The target is a bacterial P-II family nitrogen regulator, one of a widespread family of signaling proteins that help cells match their metabolism to the nitrogen supply. The sequence used may be a single domain of the full protein.

Target sequence: MKMILTYLPPYRLDRVTRALEHVEGFTGMTVTPARGFGREKLEDDARDVRDQLDDFTPTVRVEAVVSDDRAEAVVQAVLAAAHTGARGDGKIFVLPVEDGVRIKTKARGPRAV

The binder was a small helical protein of 87 residues, and its first version served as the opening template.

Starting binder: DIRELEARLYDLFQIFFVIWLIQRRIKNKELRELYEKANDKIEKAFVKIENEKDEKKKEELLKELIKAMEEFIKEFDEKFKKYLKKQ

A model of the two together, with the target as the first chain:
């Protein structure tokens, strides 16, 4: 299993969500509003570190767990929906998931997805 | 102060996230179209802000974005209340 962990600007969430709904093997995601702080802000901003800590940008965190064979399809769907080439497009991380348990059924491993 | 504007903007994005959840759940065409128009405006406004290097102009653009988001939220709320009365 893989977790597809994505950070996006809030106005990109709708487009990415609609793209993911069409991916074979995509079963769901969790979305969390958040604030982002990045190196590009430090390089573009001459203010000291203390001022930069107050300069967090609105973002959303999207978490989707998929089978190993579906991970690349999900990554490509997110890329296609989110990519502009400009600053702030976001990031995708692919993390291994050792095990999962669906609480309702107690199913383990790939069946928990 | 630009920090106050950024804090206000963050709060408005929390409301915007809730509105996104609402319009997805109720699947009403008028509310969906209103959301889509607002989302497009917000994206374009952010591109302008990110490309702006003049701090005074950047502050003005942030104020414009905040006003546009507040107007959208008000309009969405009014139409959502109308939708609820029909249910």

The site on the target was built mostly from a helical stretch, P10 to E21, beside strand residues V31, P33, R35 and P58, with T84 and R87 contributing from loops. It mixed greasy and aromatic surface (P10, Y11, L13, V31, P33, P58) with charge of both signs (D14 and E21 against R12, R15, R18 and R35). Every structure and every effect on binding described here came out of a prediction model; none was measured at the bench.

In the starting model, binder helix 1 laid F13 against target P10 and P58, F17 against L13, V31 and P33, and W20 against L13, D14 and T17. Binder helix 2 covered target Y11 with N39, I42, E43 and F46. Salt bridges ran around these contacts.

For the F13E, F46Q variant, we expected binding to be weaker than the template's. On helix 1, binder F13 had rested on target P10 and P58, and E13 still touched them; on helix 2, Q46 kept F46's contact with target Y11. The contacts survived, so the change in character is the likelier problem: a charged side chain probably suits two prolines less well than an aromatic ring. The template stayed as it was.

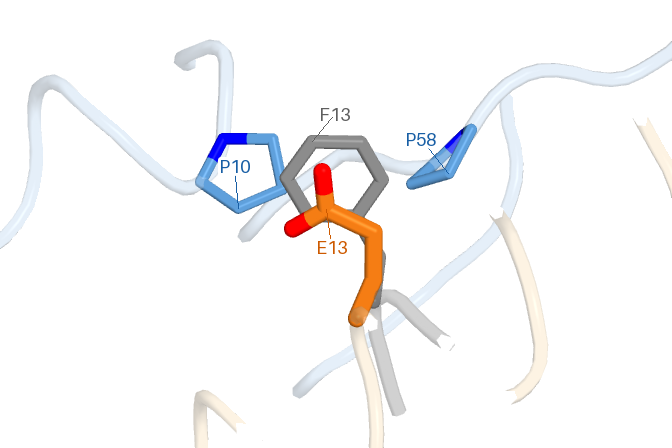
F13E on the binder beside target P10 and P58, with the old side chain in gray, the new one in orange and the target's residues in blue. Dashes in these pictures mark polar contacts in a single prediction; some don't hold up in repeat predictions, and the text doesn't count them.

With E6S, N39L and E43T, this binder was predicted to grip the target far worse. Binder N39 had hydrogen-bonded to the backbone of target Y11, E43 had formed salt bridges with R12 and R15, and E6 had sat near D55, a like charge. L39 touched Y11 and D14 without the hydrogen bond, T43 kept contact but no salt bridge, and the whole binder moved. Leucine's nonpolar side chain cannot hydrogen-bond, which may have contributed. The set was dropped.

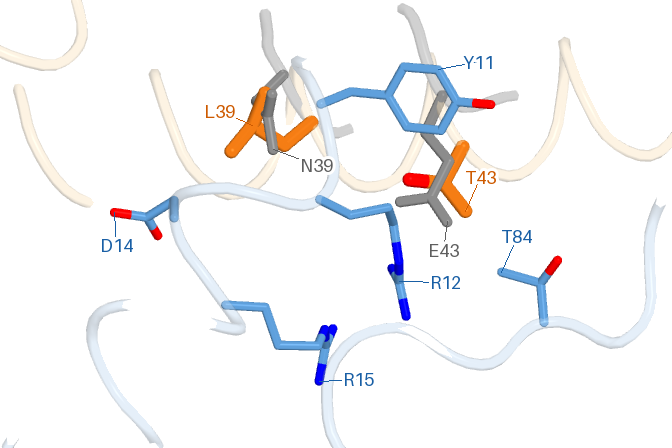
N39L and E43T on the binder, near target Y11, R12, D14, R15 and T84.

W20K and R24L on the binder: predicted binding far down vs. the template. Both positions lie on helix 1. W20 had covered target L13, D14 and T17 and hydrogen-bonded to D14, while R24 had paired with E21. The model gave no dependable placement for the variant, so its new contacts cannot be read. Exchanging a broad aromatic side chain for a slim charged one is a plausible cause, though R24L changed alongside it. The template was kept.

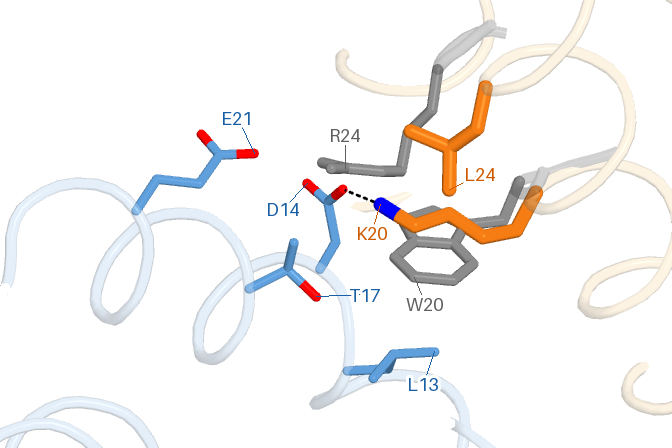
W20K and R24L on the binder, facing target L13, D14, T17 and E21.

For the R3L, Y35R, F46L variant, we expected binding to be far weaker than the template's. Binder R3, near the start of helix 1, had formed salt bridges with target D51 and D54; Y35 had leaned on D14 and F46 on Y11, both from helix 2. Again the model did not settle on a reliable arrangement. Leucine at position 3 cannot pair with acids, but nothing separates that loss from the other two replacements. None was carried forward.

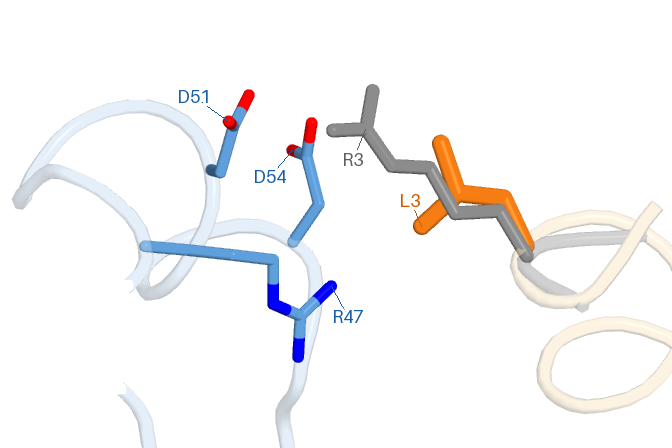
R3L on the binder, laid onto the earlier design's pose, near target R47, D51 and D54.

With W20F and R32F, this binder was predicted to grip the target far worse. F20 still lay against target L13, D14 and T17 but lost the hydrogen bond to D14. On helix 2, R32 had made a salt bridge with D14 while sitting near the like-charged R18; F32 only grazed them. The binder also shifted, bringing its E36 near D14, acid against acid. Phenylalanine is smaller than tryptophan, which may have left the site less well filled. The template did not change.

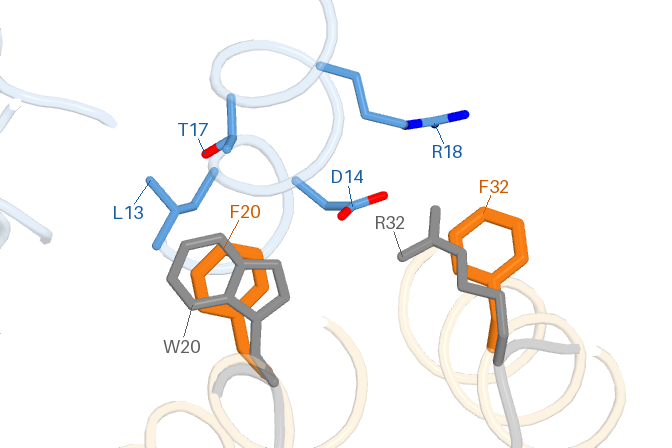
W20F and R32F on the binder, near target L13, D14, T17 and R18.

F13S and R24Q on the binder: predicted binding far down vs. the template. S13 kept a contact with target P58 but lost P10, and Q24 gave up the salt bridge with E21 for a hydrogen bond to R18. Binder E36 again came close to D14. Serine is small and polar, so it probably covered the prolines poorly, but the R24 change came with it and the blame cannot be divided. Both replacements were set aside.

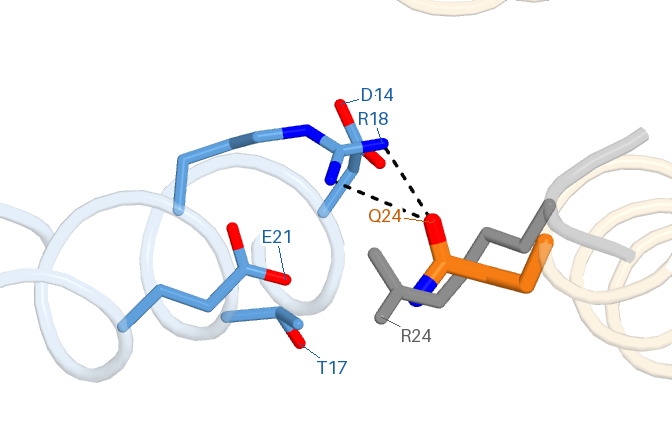
R24Q on the binder, near target D14, T17, R18 and E21.

For the F17L, E50S variant, we expected binding to be on par with the template's. On helix 1, L17 held on to target V31 and P33 but let go of L13. On helix 2, E50 had only brushed Y11 and R87, and S50 made no lasting contact. Leucine is smaller than phenylalanine but still nonpolar, which may be why this greasy patch tolerated it. With no predicted gain, the template stood.

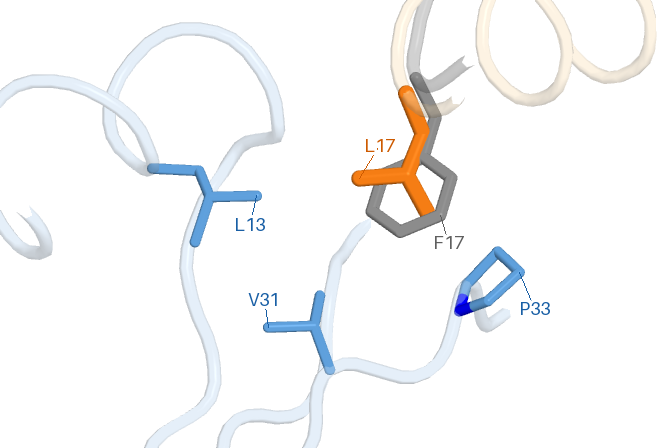
F17L on the binder, near target L13, V31 and P33.

With V47E and E50N, this binder was predicted to grip the target better. Both positions sit on helix 2. Neither V47 nor E47 held a lasting contact with the target, and N50 touched Y11 and R87 as lightly as E50 had. The contacts do not explain the improvement, and the pair was not split. Both replacements were carried forward into a new template.

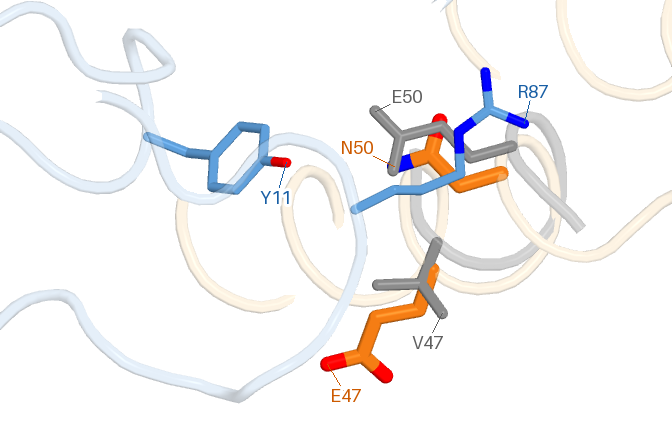
V47E and E50N on the binder, near target Y11 and R87.

L9M and I42A on the binder: predicted binding down vs. the template. On helix 1, L9 had lightly met target P58, and M9 lost even that. On helix 2, I42 had rested on Y11, whereas A42 made no lasting contact. Alanine's side chain is much shorter than isoleucine's, so it may simply have left Y11 less covered. The template kept L9 and I42.

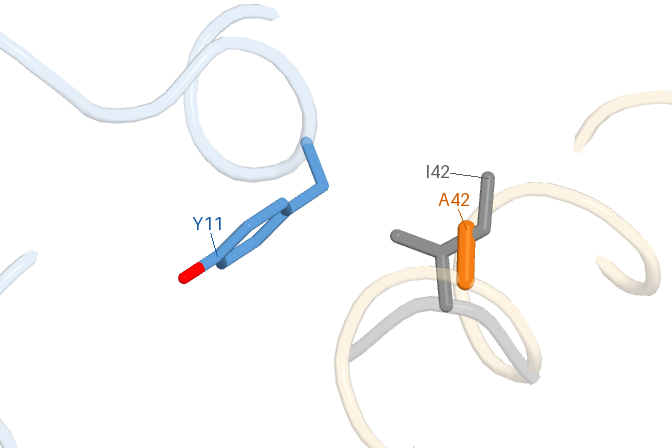
I42A on the binder, near target Y11.

For the Y10A, E36R, F46A variant, we expected binding to be stronger than the template's. On helix 1, Y10 had touched target A34 and R35; A10 met P58 instead, and neighboring F13 gained contact with Y11. On helix 2, A46 still touched Y11, while R36 formed a salt bridge with D14 and lay along R18 despite the like charge. Binder R32 lost its own bridge to D14. Placing a positive charge beside D14 is a reasonable explanation, but the three replacements were never tested apart. All three joined V47E and E50N in the template.

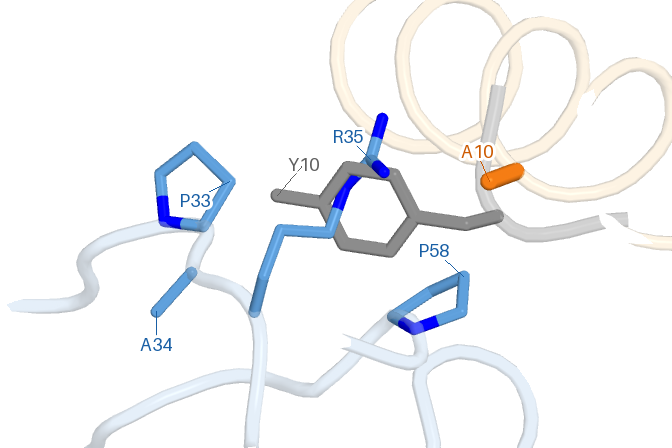
Y10A on the binder, near target P33, A34, R35 and P58.

With D11N and E43R, this binder was predicted to grip the target worse. On helix 1, D11 had made a salt bridge with target R35, which N11 only skimmed. On helix 2, E43 had bridged R12 and R15; R43 kept its contact with Y11 alone. Arginine at position 43 puts a positive charge where the target is already positive, a likely source of trouble, although D11N may have added to it. Neither replacement was kept.

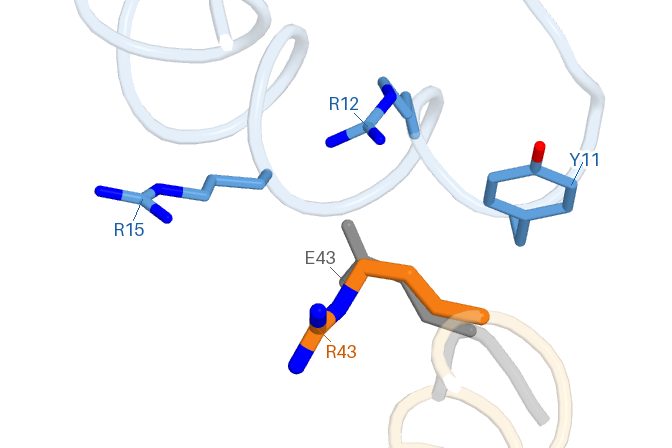
E43R on the binder, near target Y11, R12 and R15.

R3K, F16L and E43A on the binder: predicted binding down vs. the template. Position 3 had no lasting contact before or after. F16, on helix 1, had lightly touched target P10 and Y11, and L16 did not. A43 still met Y11 but lost the salt bridges with R12 and R15, and binder I42 came away from Y11. The lost charge pairing may matter, but this set alone cannot show it. The template was unchanged.

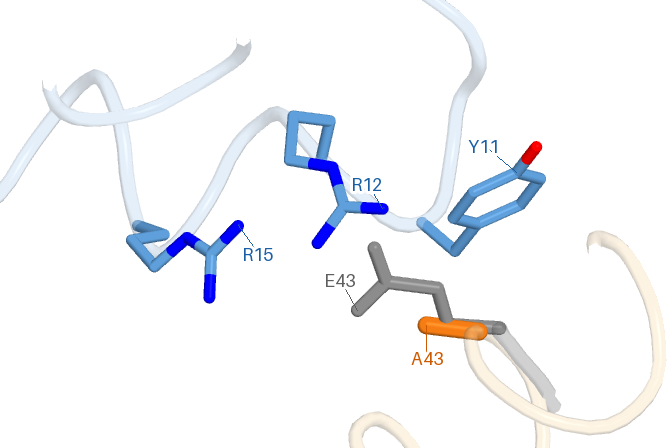
E43A on the binder, near target Y11, R12 and R15.

For the F13M, I26A, F80Y variant, we expected binding to be weaker than the template's. M13 kept F13's contacts with target P10, Y11 and P58, while positions 26 and 80, on helices 1 and 3, had no lasting contact before or after. Elsewhere the binder even gained contacts: R3 with D51, F16 with Y11, and F17 with V60. The contact pattern therefore does not explain the drop; losing the aromatic ring at position 13 is one possibility. F13, I26 and F80 remained.

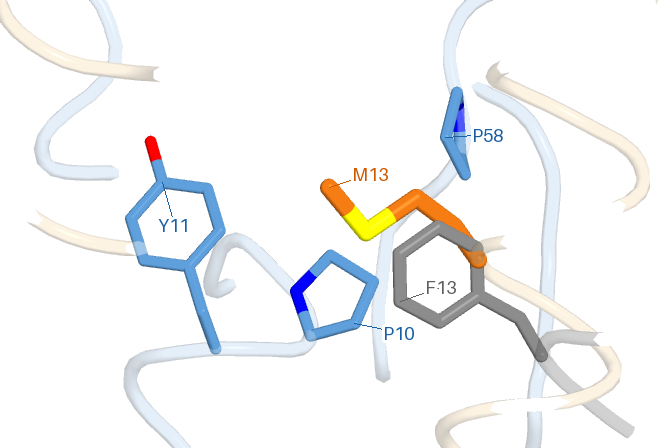
F13M on the binder, near target P10, Y11 and P58.

With F16R, W20F and R24Q, this binder was predicted to grip the target far worse. In the template, all three helix 1 residues faced the target: F16 lightly at P10 and Y11, W20 at L13, D14 and T17, and R24 at E21. The variant had no trustworthy placement, so its contacts say nothing. The smaller ring at position 20 is a possible contributor, as in the earlier W20F set, but it was not isolated here either. All three were rejected.

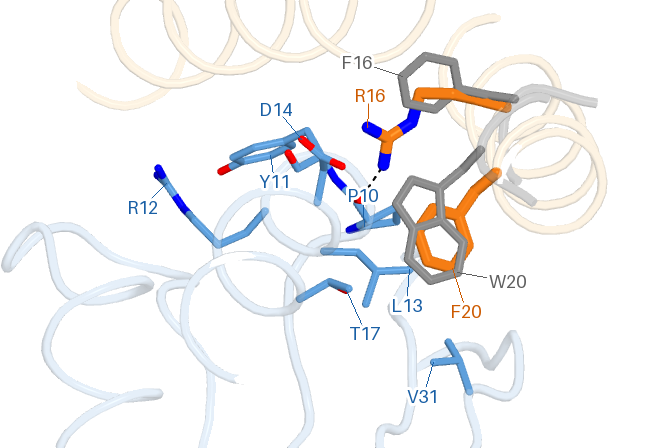
F16R and W20F on the binder, near target P10, Y11, R12, L13, D14, T17 and V31.

F16L, W20Y and A46V on the binder: predicted binding far down vs. the template. Y20 touched target L13 and D14 and hydrogen-bonded to T17, but it lost the bond to D14. L16 and V46 both met Y11, and binder F17 reached V60. A new hydrogen bond did not rescue the variant, perhaps because tyrosine is still smaller than tryptophan. W20, F16 and A46 stayed in the template.

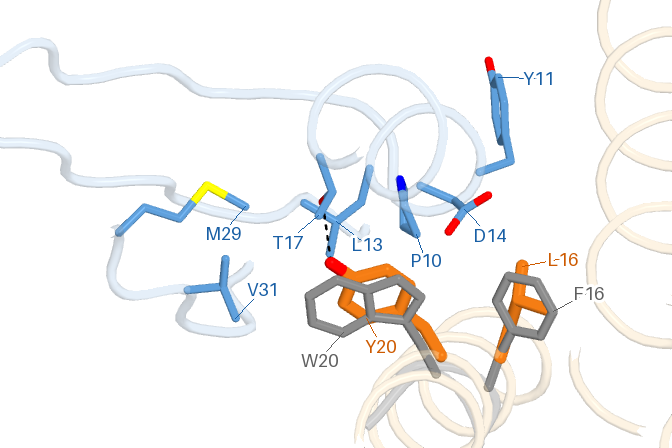
F16L and W20Y on the binder, near target P10, Y11, L13, D14, T17, M29 and V31.

For the F16L, V18E variant, we expected binding to be on par with the template's. L16 lost F16's light touch on target P10 and Y11, and position 18, also on helix 1, had no lasting contact either way. With so little at stake at the interface, a level result is unsurprising. The template kept F16 and V18.

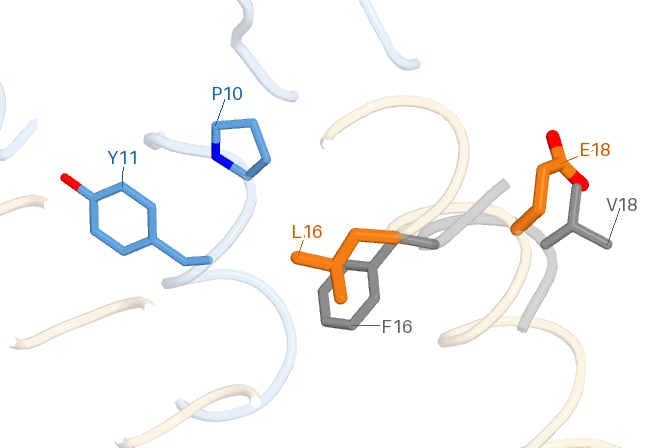
F16L and V18E on the binder, near target P10 and Y11.

With R3K, Y35F and E43A, this binder was predicted to grip the target about the same. F35 rested on target D14 just as Y35 had. A43 again lost the salt bridges with R12 and R15 while keeping Y11, and I42 again came away from Y11. Those losses had also appeared in the weaker R3K, F16L, E43A set, so they cannot by themselves account for that drop. The template was retained.

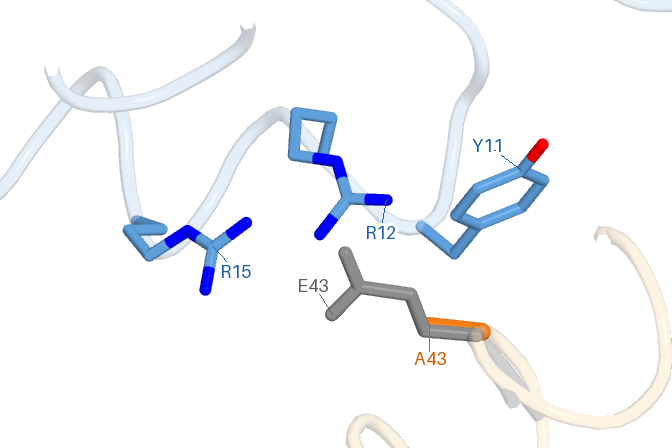
E43A on the binder, near target Y11, R12 and R15.

D11N, Q23M and R24W on the binder: predicted binding flat vs. the template. N11 again only skimmed target R35, and M23 touched D14 as faintly as Q23 had. W24 gave up the salt bridge with E21 but hydrogen-bonded to D14 and covered T17, R18 and E21. That broad new contact may have offset the lost charge pairs. The replacements were not adopted.

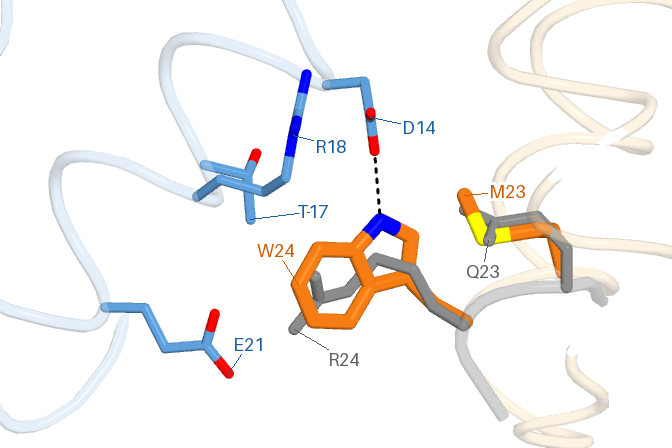
Q23M and R24W on the binder, near target D14, T17, R18 and E21.

The best design was therefore the template carrying V47E, E50N, Y10A, E36R and F46A, predicted to bind better than the starting binder. In its final model, E47 also formed a salt bridge with target R12, a contact not seen when V47E first appeared.

Final design: DIRELEARLADLFQIFFVIWLIQRRIKNKELRELYRKANDKIEKAAEKINNEKDEKKKEELLKELIKAMEEFIKEFDEKFKKYLKKQ

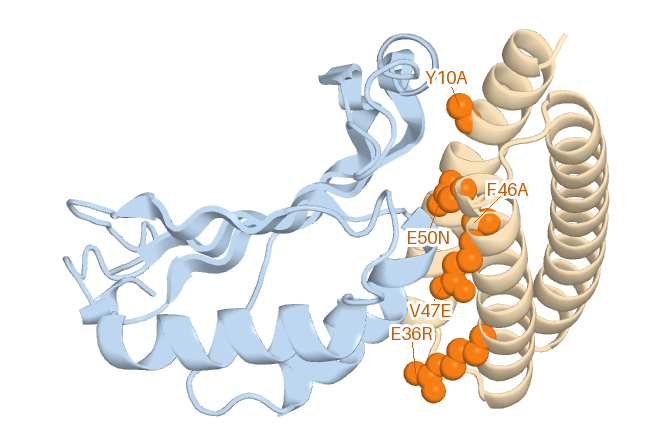
The whole final complex, with the target in pale blue, the binder in pale orange and the side chains that differ from the start shown as orange spheres.

For this target, the predictions favored a helix 1 that presents large aromatic side chains to the greasy part of the site. W20, over L13, D14 and T17, had the most consistent record: lysine, phenylalanine and tyrosine all appeared in far weaker sets, though never alone. F13, against P10, Y11 and P58, also looked worth keeping, since glutamate, serine and methionine each came with a predicted loss. Position 17 needs a nonpolar side chain, and leucine seemed acceptable there.

On helix 2, the predictions favored an arginine at position 36 beside D14, and a small alanine at position 46 against Y11; glutamine, leucine and valine at 46 all sat in losing sets. N39, with its hydrogen bond to the backbone of Y11, and I42 are sensible to keep, on thinner evidence. Position 43 suits an acid facing R12 and R15. Alanine there gave mixed results, and arginine is best avoided.

Some charge pairs looked replaceable. D11 could lose its bridge to R35 without a predicted penalty in one set, and R24 could become tryptophan, though glutamine and leucine there appeared only in far weaker sets. V47E and E50N are worth keeping together, because their benefit was never separated or explained. Above all, avoid shrinking W20 or putting a charge at position 13, and test the combined replacements singly before relying on any one of them.